# Reshaping a minibinder against Sen15

The surface this binder covers is a run of strand, a hydrophobic patch beside it and a polar loop. It belongs to a Sen15 domain-containing protein (a tRNA-splicing endonuclease subunit) from Tieghemiomyces parasiticus. Every structure and binding effect here comes from computation, with none measured.

Target sequence: METHPLYPDVAACCQTYPANTAALFQVYCDLLLERKWPEVKAVGSARLGRAVVLGRSRDAPETQLIVPINATEDLSAGLLDLIHAEALVHGPAAVCTLAIVGDDLTVLYYRVQAGIGV

Starting binder, 63 residues: GEIEEITLYYSSKGYIYIRFSDDGVRIIVYKEGKPIYEAIALEPVDKEEAIAFAEKLLSVLKN

Here is the predicted structure of the unmutated complex.
Amino acid sequence: METHPLYPDVAACCQTYPANTAALFQVYCDLLLERKWPEVKAVGSARLGRAVVLGRSRDAPETQLIVPINATEDLSAGLLDLIHAEALVHGPAAVCTLAIVGDDLTVLYYRVQAGIGV
Amino acid sequence: GEIEEITLYYSSKGYIYIRFSDDGVRIIVYKEGKPIYEAIALEPVDKEEAIAFAEKLLSVLKN
Repeated sequence: METHPLYPDVAACCQTYPANTAALFQVYCDLLLERKWPEVKAVGSARLGRAVVLGRSRDAPETQLIVPINATEDLSAGLLDLIHAEALVHGPAAVCTLAIVGDDLTVLYYRVQAGIGV
Repeated sequence: GEIEEITLYYSSKGYIYIRFSDDGVRIIVYKEGKPIYEAIALEPVDKEEAIAFAEKLLSVLKN
């Protein structure tokens, strides 16, 4: 991880929020290299106590909050509420994306929103 | 397309509904009879992976 050419892009976040570094890096690389999103940036969130990814896909104009989650990690009570609150700082929608990182480093993306859309 | 539905009951206060279809996987978290969260898998996932994610969401109902 630390020897990877892209590690410098997440290094500050990983030093500040060390518990989630592998999941963060895997999601960062997946969005940037595999999915080829035009904008991908790792940022820290004091509200969440972890680093997250801000990105914009080719398919939509809005910036999305992508939260890396290890497959073994439980979603604590209220974490989804904090994630939606953090997403509102970066956009008007209450929709966010969870990126579930498995042991095989496969990343699964789930869009999550409060209530049922329309 | 084929539709399969699963309900994961947590308590009298809440449950999780999962729908598998050719359009993908949709997960709805209900609390006190009301939908409070909707999750949509952005890519094909197998049933075991979707159920595991839904079980991760059960912690939302605990407090």

The binder's fourth strand pairs with the target's strand, while its helix covers the patch. Each design modifies the current lead, initially the starting binder, and is compared with it. Target residues are marked "target"; all others are the binder's.

## Phe20Ile + Glu49Lys + Lys56Asn

Problem: What follows from two helix changes and one in the second strand?

Solution: Predicted binding is stronger, and this becomes the current lead. Lys49 still touches target Leu108 and adds a salt bridge to target Asp104, which glutamate's like charge would not allow. Asn56 gives up lysine's hydrophobic packing but keeps hydrogen bonds to the backbone of target Ala71 and Glu73, adding a backbone bond with target Leu75. Position 20 makes no steady contact. No change can be credited alone.

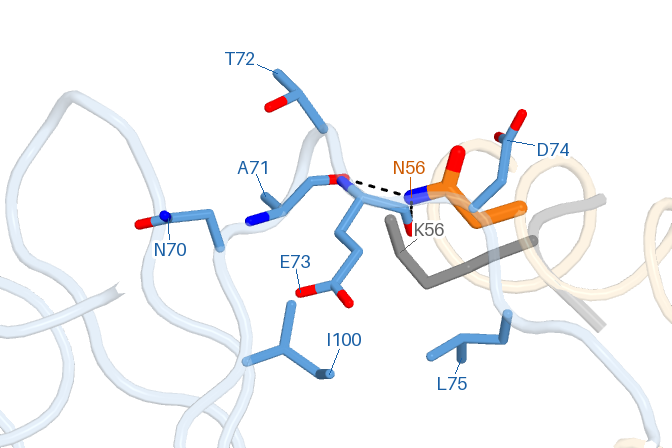
Lys56Asn near target Ala71, Glu73 and Leu75, with the old side chain gray, the new one orange and target residues blue. Each close-up shows one of several predicted models, with close polar atoms joined by dashes; the text goes by what most predictions agree on, which may be fewer bonds.

## Tyr37Glu + Lys49Ile + Ala50Gln

Problem: How does the binder take an acid on its pairing strand and two helix changes?

Solution: It ranks far worse, with no reliable placement. Tyr37 had lain against target Leu80, His84 and Ala114 and hydrogen-bonded to target Asp81, which glutamate would probably repel. Ile49 also cannot form lysine's salt bridge.

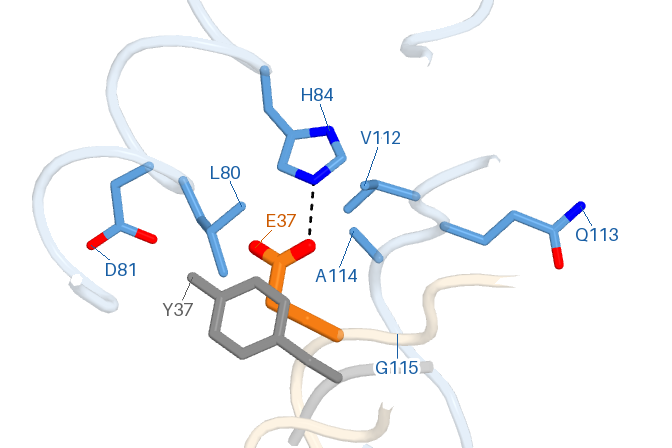
Tyr37Glu near target Leu80, Asp81 and His84.

## Ile36Trp + Glu38Asp

Problem: What about a larger residue and a shorter acid on the pairing strand?

Solution: The predicted effect is strongly negative. Both backbone bonds survive, and Trp36 reaches target Ala77. Asp38 loses glutamate's side-chain hydrogen bond to target Gln113, perhaps through shorter reach.

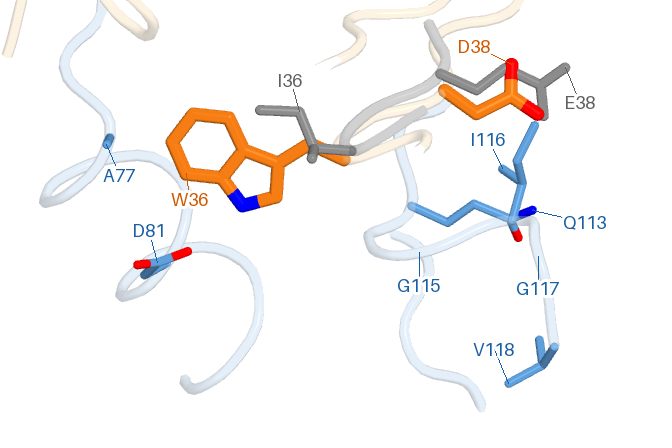
Ile36Trp + Glu38Asp near target Ala77 and Gln113.

## Ile36Asp + Ala39Ser + Phe53Tyr

Problem: What happens when three nonpolar side chains gain polar groups?

Solution: Predicted binding is much weaker, and the docking is uncertain. Ala39 had touched target Tyr110, while Phe53 sat among target Leu75, Leu98, Ile100 and Tyr110. Burying hydroxyls there may be costly, and aspartate generally suits strands poorly.

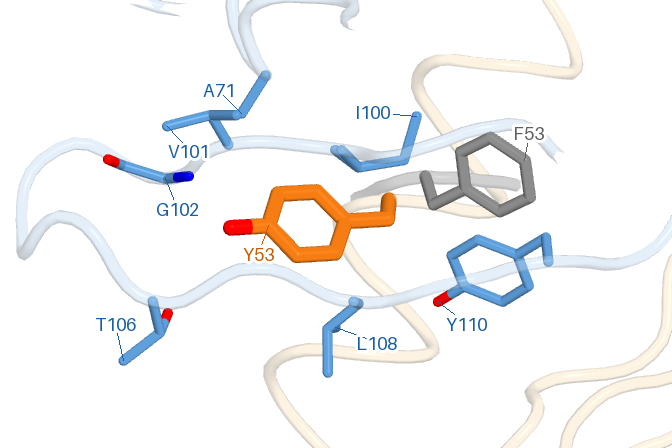
Phe53Tyr near target Ile100, Leu108 and Tyr110.

## Ile28Thr + Ile36Thr + Leu57His

Problem: How do two strand threonines and a helix histidine fare?

Solution: The design ranks worse. Thr28 stays out of steady contact, and Thr36 keeps its backbone bond. His57 adds hydrogen bonds to the backbone of target Ala71 and Glu73, but the Lys49 salt bridge and some packing by Ala39 and Phe53 vanish, possibly outweighing that gain.

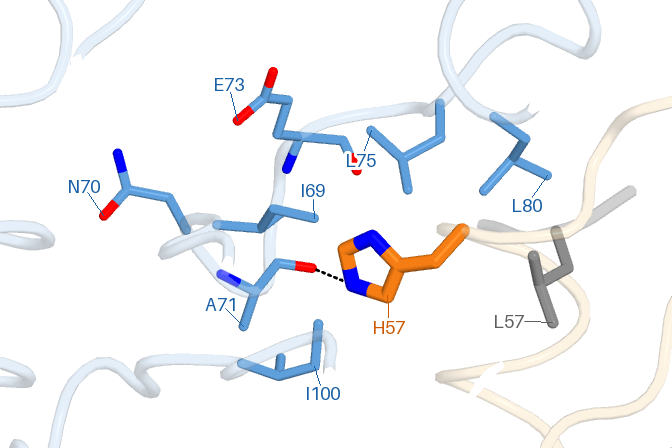
Leu57His near target Ala71, Glu73 and Leu75.

## Ile27Leu + Ala41Lys + Ser59Gly

Problem: What comes of two strand changes and a glycine in the helix?

Solution: Together they are predicted to weaken binding. Leu27 and Lys41 both contact target Tyr110, but the lysine brings positive charge near target Arg35, a likely repulsion. Gly59 loses serine's hydrogen bond to target Asp74.

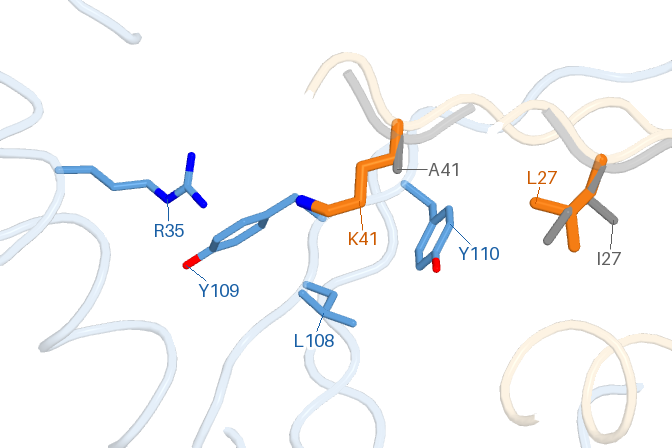
Ile27Leu + Ala41Lys near target Arg35 and Tyr110.

## Arg26Gly + Ala39Pro + Glu43Tyr

Problem: What do glycine and proline in strands, plus a loop tyrosine, do?

Solution: The design is predicted to bind far worse, with no trustworthy arrangement. Tyr43 cannot replace glutamate's salt bridge to target Arg35. Arg26 had no steady contact, but glycine and proline could both destabilize the binder's sheet.

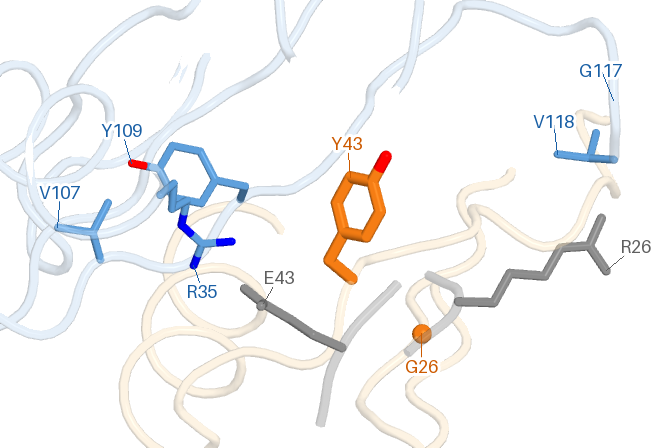
Arg26Gly + Glu43Tyr laid onto the earlier design's pose, with target Arg35, Tyr109 and Val118.

## Glu43Phe + Phe53Tyr + Ser59Arg

Problem: How does enlarging one loop residue and two helix residues turn out?

Solution: It ranks far worse. Phe43 rests against target Arg35 and Tyr109, forfeiting its salt bridge, while Arg59 forms one with target Asp74. Tyr53 keeps phenylalanine's neighbours, so any penalty there may come from its hydroxyl.

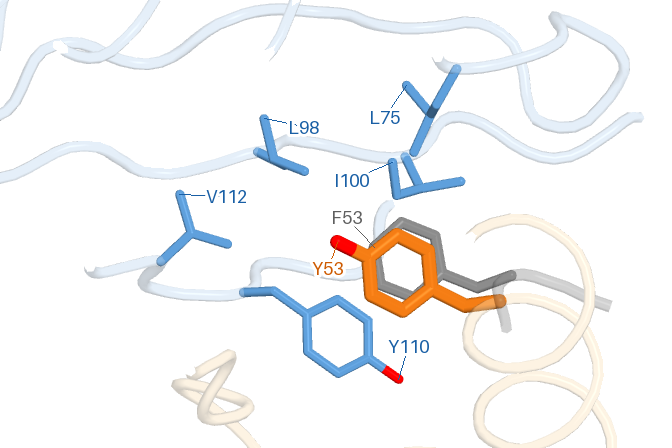
Phe53Tyr among target Leu75, Leu98, Ile100 and Tyr110.

## Ala41Ile + Ser59His

Problem: What if two small residues, on strand and helix, grow?

Solution: Predicted binding is far weaker, and the binder's position is unresolved. Ala41 had fitted against target Tyr110, and Ser59 against target Asp74. Crowding at either site is plausible.

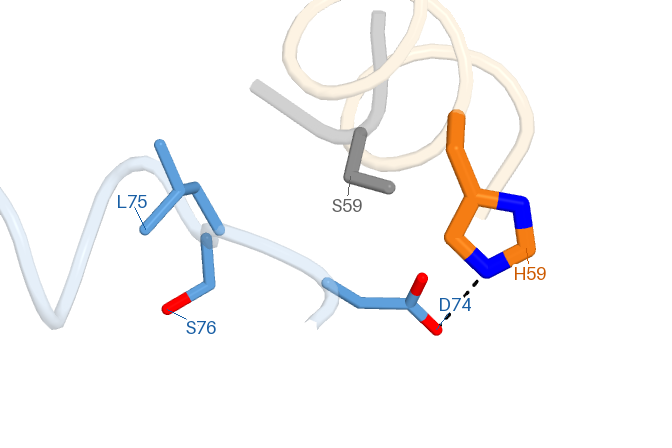
Ser59His near target Asp74, Leu75 and Ser76.

## Glu38Gln + Phe53Tyr + Leu57Met

Problem: What do three conservative changes across strand and helix add up to?

Solution: The predicted effect is strongly negative, leaving no dependable model of the complex. Glu38 had bonded to target Gln113, and Leu57 had touched target Leu75. Tyr53 again accompanies a large drop, though never as the only change.

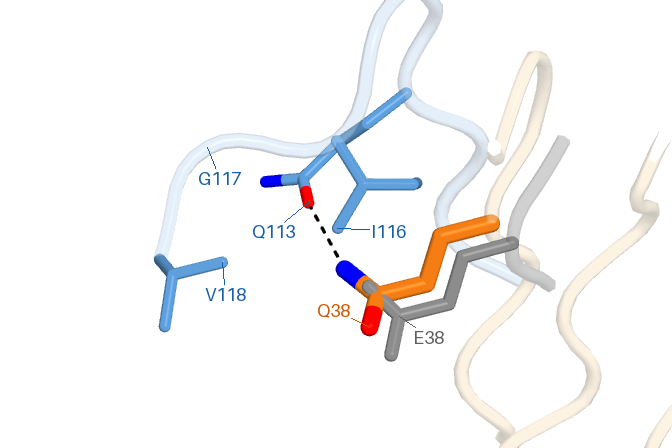
Glu38Gln near target Gln113 and Ile116.

## Glu38Val + Ala50Gly

Problem: What follows from valine on the pairing strand and glycine in the helix?

Solution: The pair ranks far worse. Val38 keeps the backbone bond and touches target Val118, but its side chain cannot hydrogen-bond to target Gln113. Position 50 only grazes target Tyr110 either way, though glycine may loosen the helix.

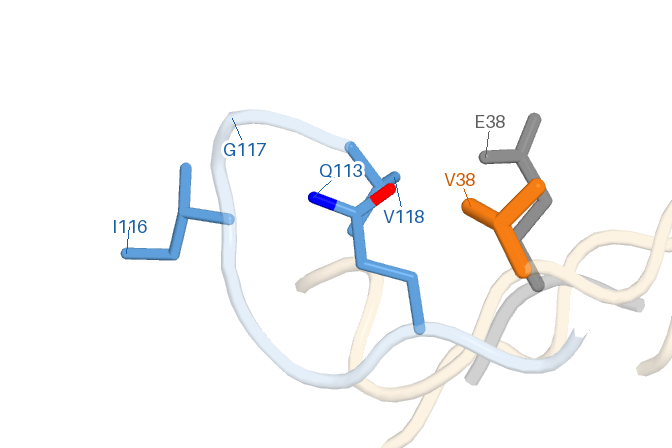
Glu38Val near target Gln113 and Val118.

## Ile40Thr + Lys49Ile

Problem: How does it go when the strand loses an isoleucine and the helix gains one?

Solution: The binder is predicted to bind much worse and cannot be placed with confidence. Ile40 had paired with target Arg111 through its backbone, which threonine could also do. Losing Lys49's charge beside target Asp104 is one likely cost.

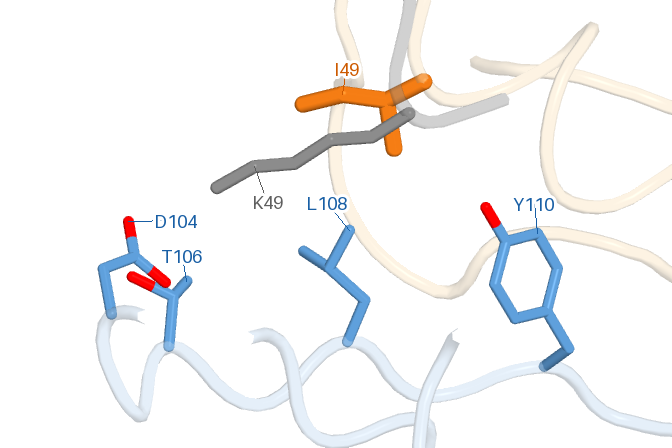
Lys49Ile near target Asp104 and Leu108.

## Ile27Leu + Ile28Val + Leu57Phe

Problem: What about exchanging hydrophobic residues in the third strand and helix?

Solution: The design ranks far worse. Neither strand position touches the target steadily. Phe57 adds target Leu80 to its contact with target Leu75, while Ala39 and Asn56 lose packing. These contacts do not explain so large a drop.

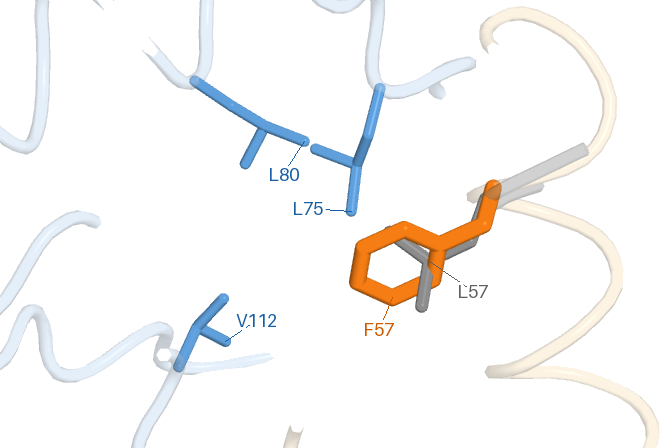
Leu57Phe near target Leu75 and Leu80.

## Ile40Thr + Lys49Glu + Asn56Lys

Problem: What happens when two starting helix residues return alongside a strand threonine?

Solution: Predicted binding is weaker. Thr40 keeps its backbone bond to target Arg111. Glu49 loses the salt bridge to target Asp104, and Lys56 regains hydrophobic packing but drops the backbone bond with target Leu75. This suggests that Lys49 and Asn56 help as a pair, although Thr40 clouds the comparison.

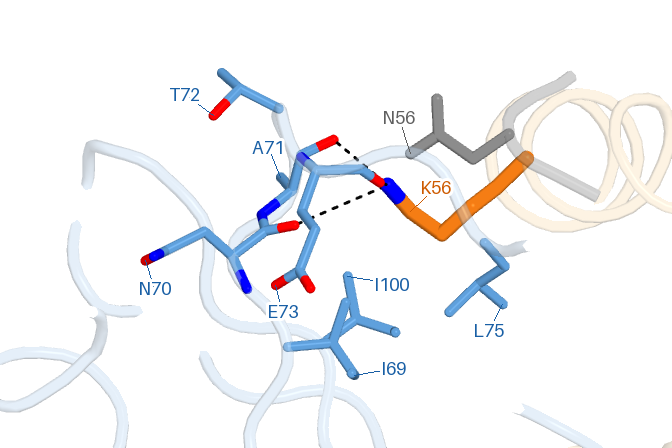
Asn56Lys near target Ala71, Leu75 and Ile100.

## Ile3Val + Val60Ala

Problem: What does trimming a residue near each end of the chain do?

Solution: It is predicted to strengthen binding, making this the current lead. Position 3 makes no steady contact. Ala60 nestles against target Leu75 and Ser76, and its backbone bond moves from target Leu75 to Ala77. Tyr37 switches its hydrogen bond from target Asp81 to His84 and adds packing on target Val112 and Gln113. The smaller alanine may let the helix settle better.

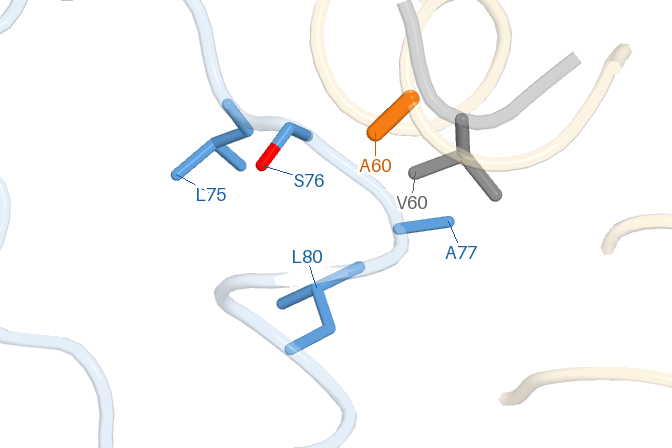
Val60Ala near target Leu75, Ser76 and Ala77.

## Tyr37Phe + Glu38Asp + Phe53Gln

Problem: How do two changes on the pairing strand combine with a helix glutamine?

Solution: The design ranks far worse. The binder shifts, and Ile36 loses its backbone bond to target Gly115. Phe37 lacks the hydroxyl that bonded to target His84, Asp38 loses the side-chain bond to target Gln113, and polar Gln53 no longer touches target Leu98.

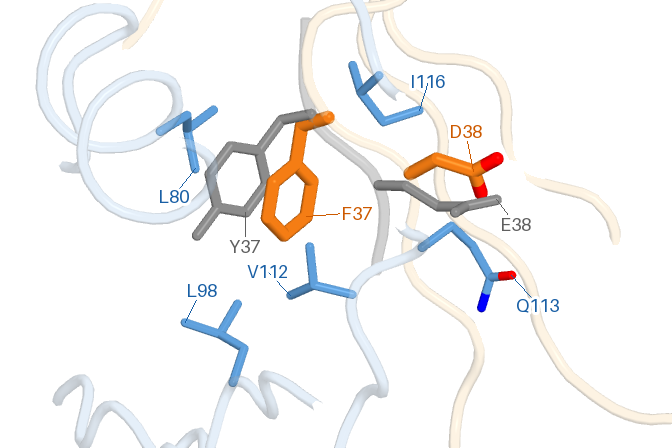
Tyr37Phe + Glu38Asp near target Leu80, Leu98 and Gln113, with the old binder laid onto the new pose.

## What this target wants

The best design carries Ile3Val + Phe20Ile + Glu49Lys + Lys56Asn + Val60Ala. It ranks far better than the start, and its interface is confidently predicted.

Final sequence: GEVEEITLYYSSKGYIYIRISDDGVRIIVYKEGKPIYEAIALEPVDKEKAIAFAENLLSALKN

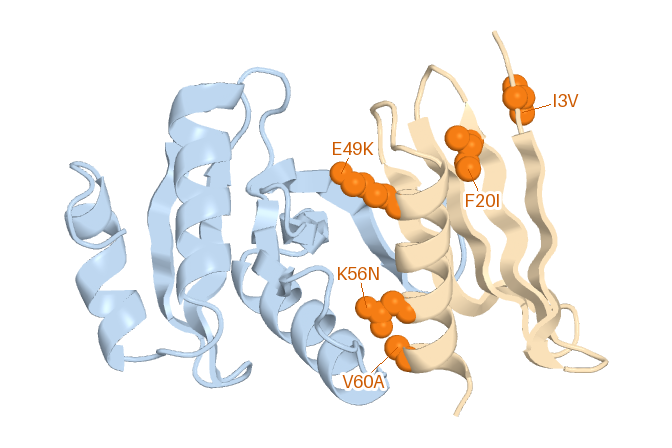
The final complex, target pale blue and binder pale orange, with side chains that differ from the start as orange spheres.

The changes came in groups, so single-position preferences are inferences. The predictions favor a strand whose backbone at 36, 38 and 40 pairs with target Gly115, Gln113 and Arg111. Along it, they favor Tyr37 against target Leu80 and His84, Glu38 reaching target Gln113, and alanines at 39 and 41. On the helix, they favor Phe53 in the patch of target Leu98, Ile100 and Tyr110, with compact Asn56 and Ala60 around target Leu75. Charges are best complemented, with Glu43 facing target Arg35 and Lys49 facing target Asp104.

The predictions disfavor polar groups at 53, replacing Glu38, bulk or positive charge at 41, and glycine or proline in the helix and strands. Added contacts alone are a poor guide, since several designs gain them and still rank worse.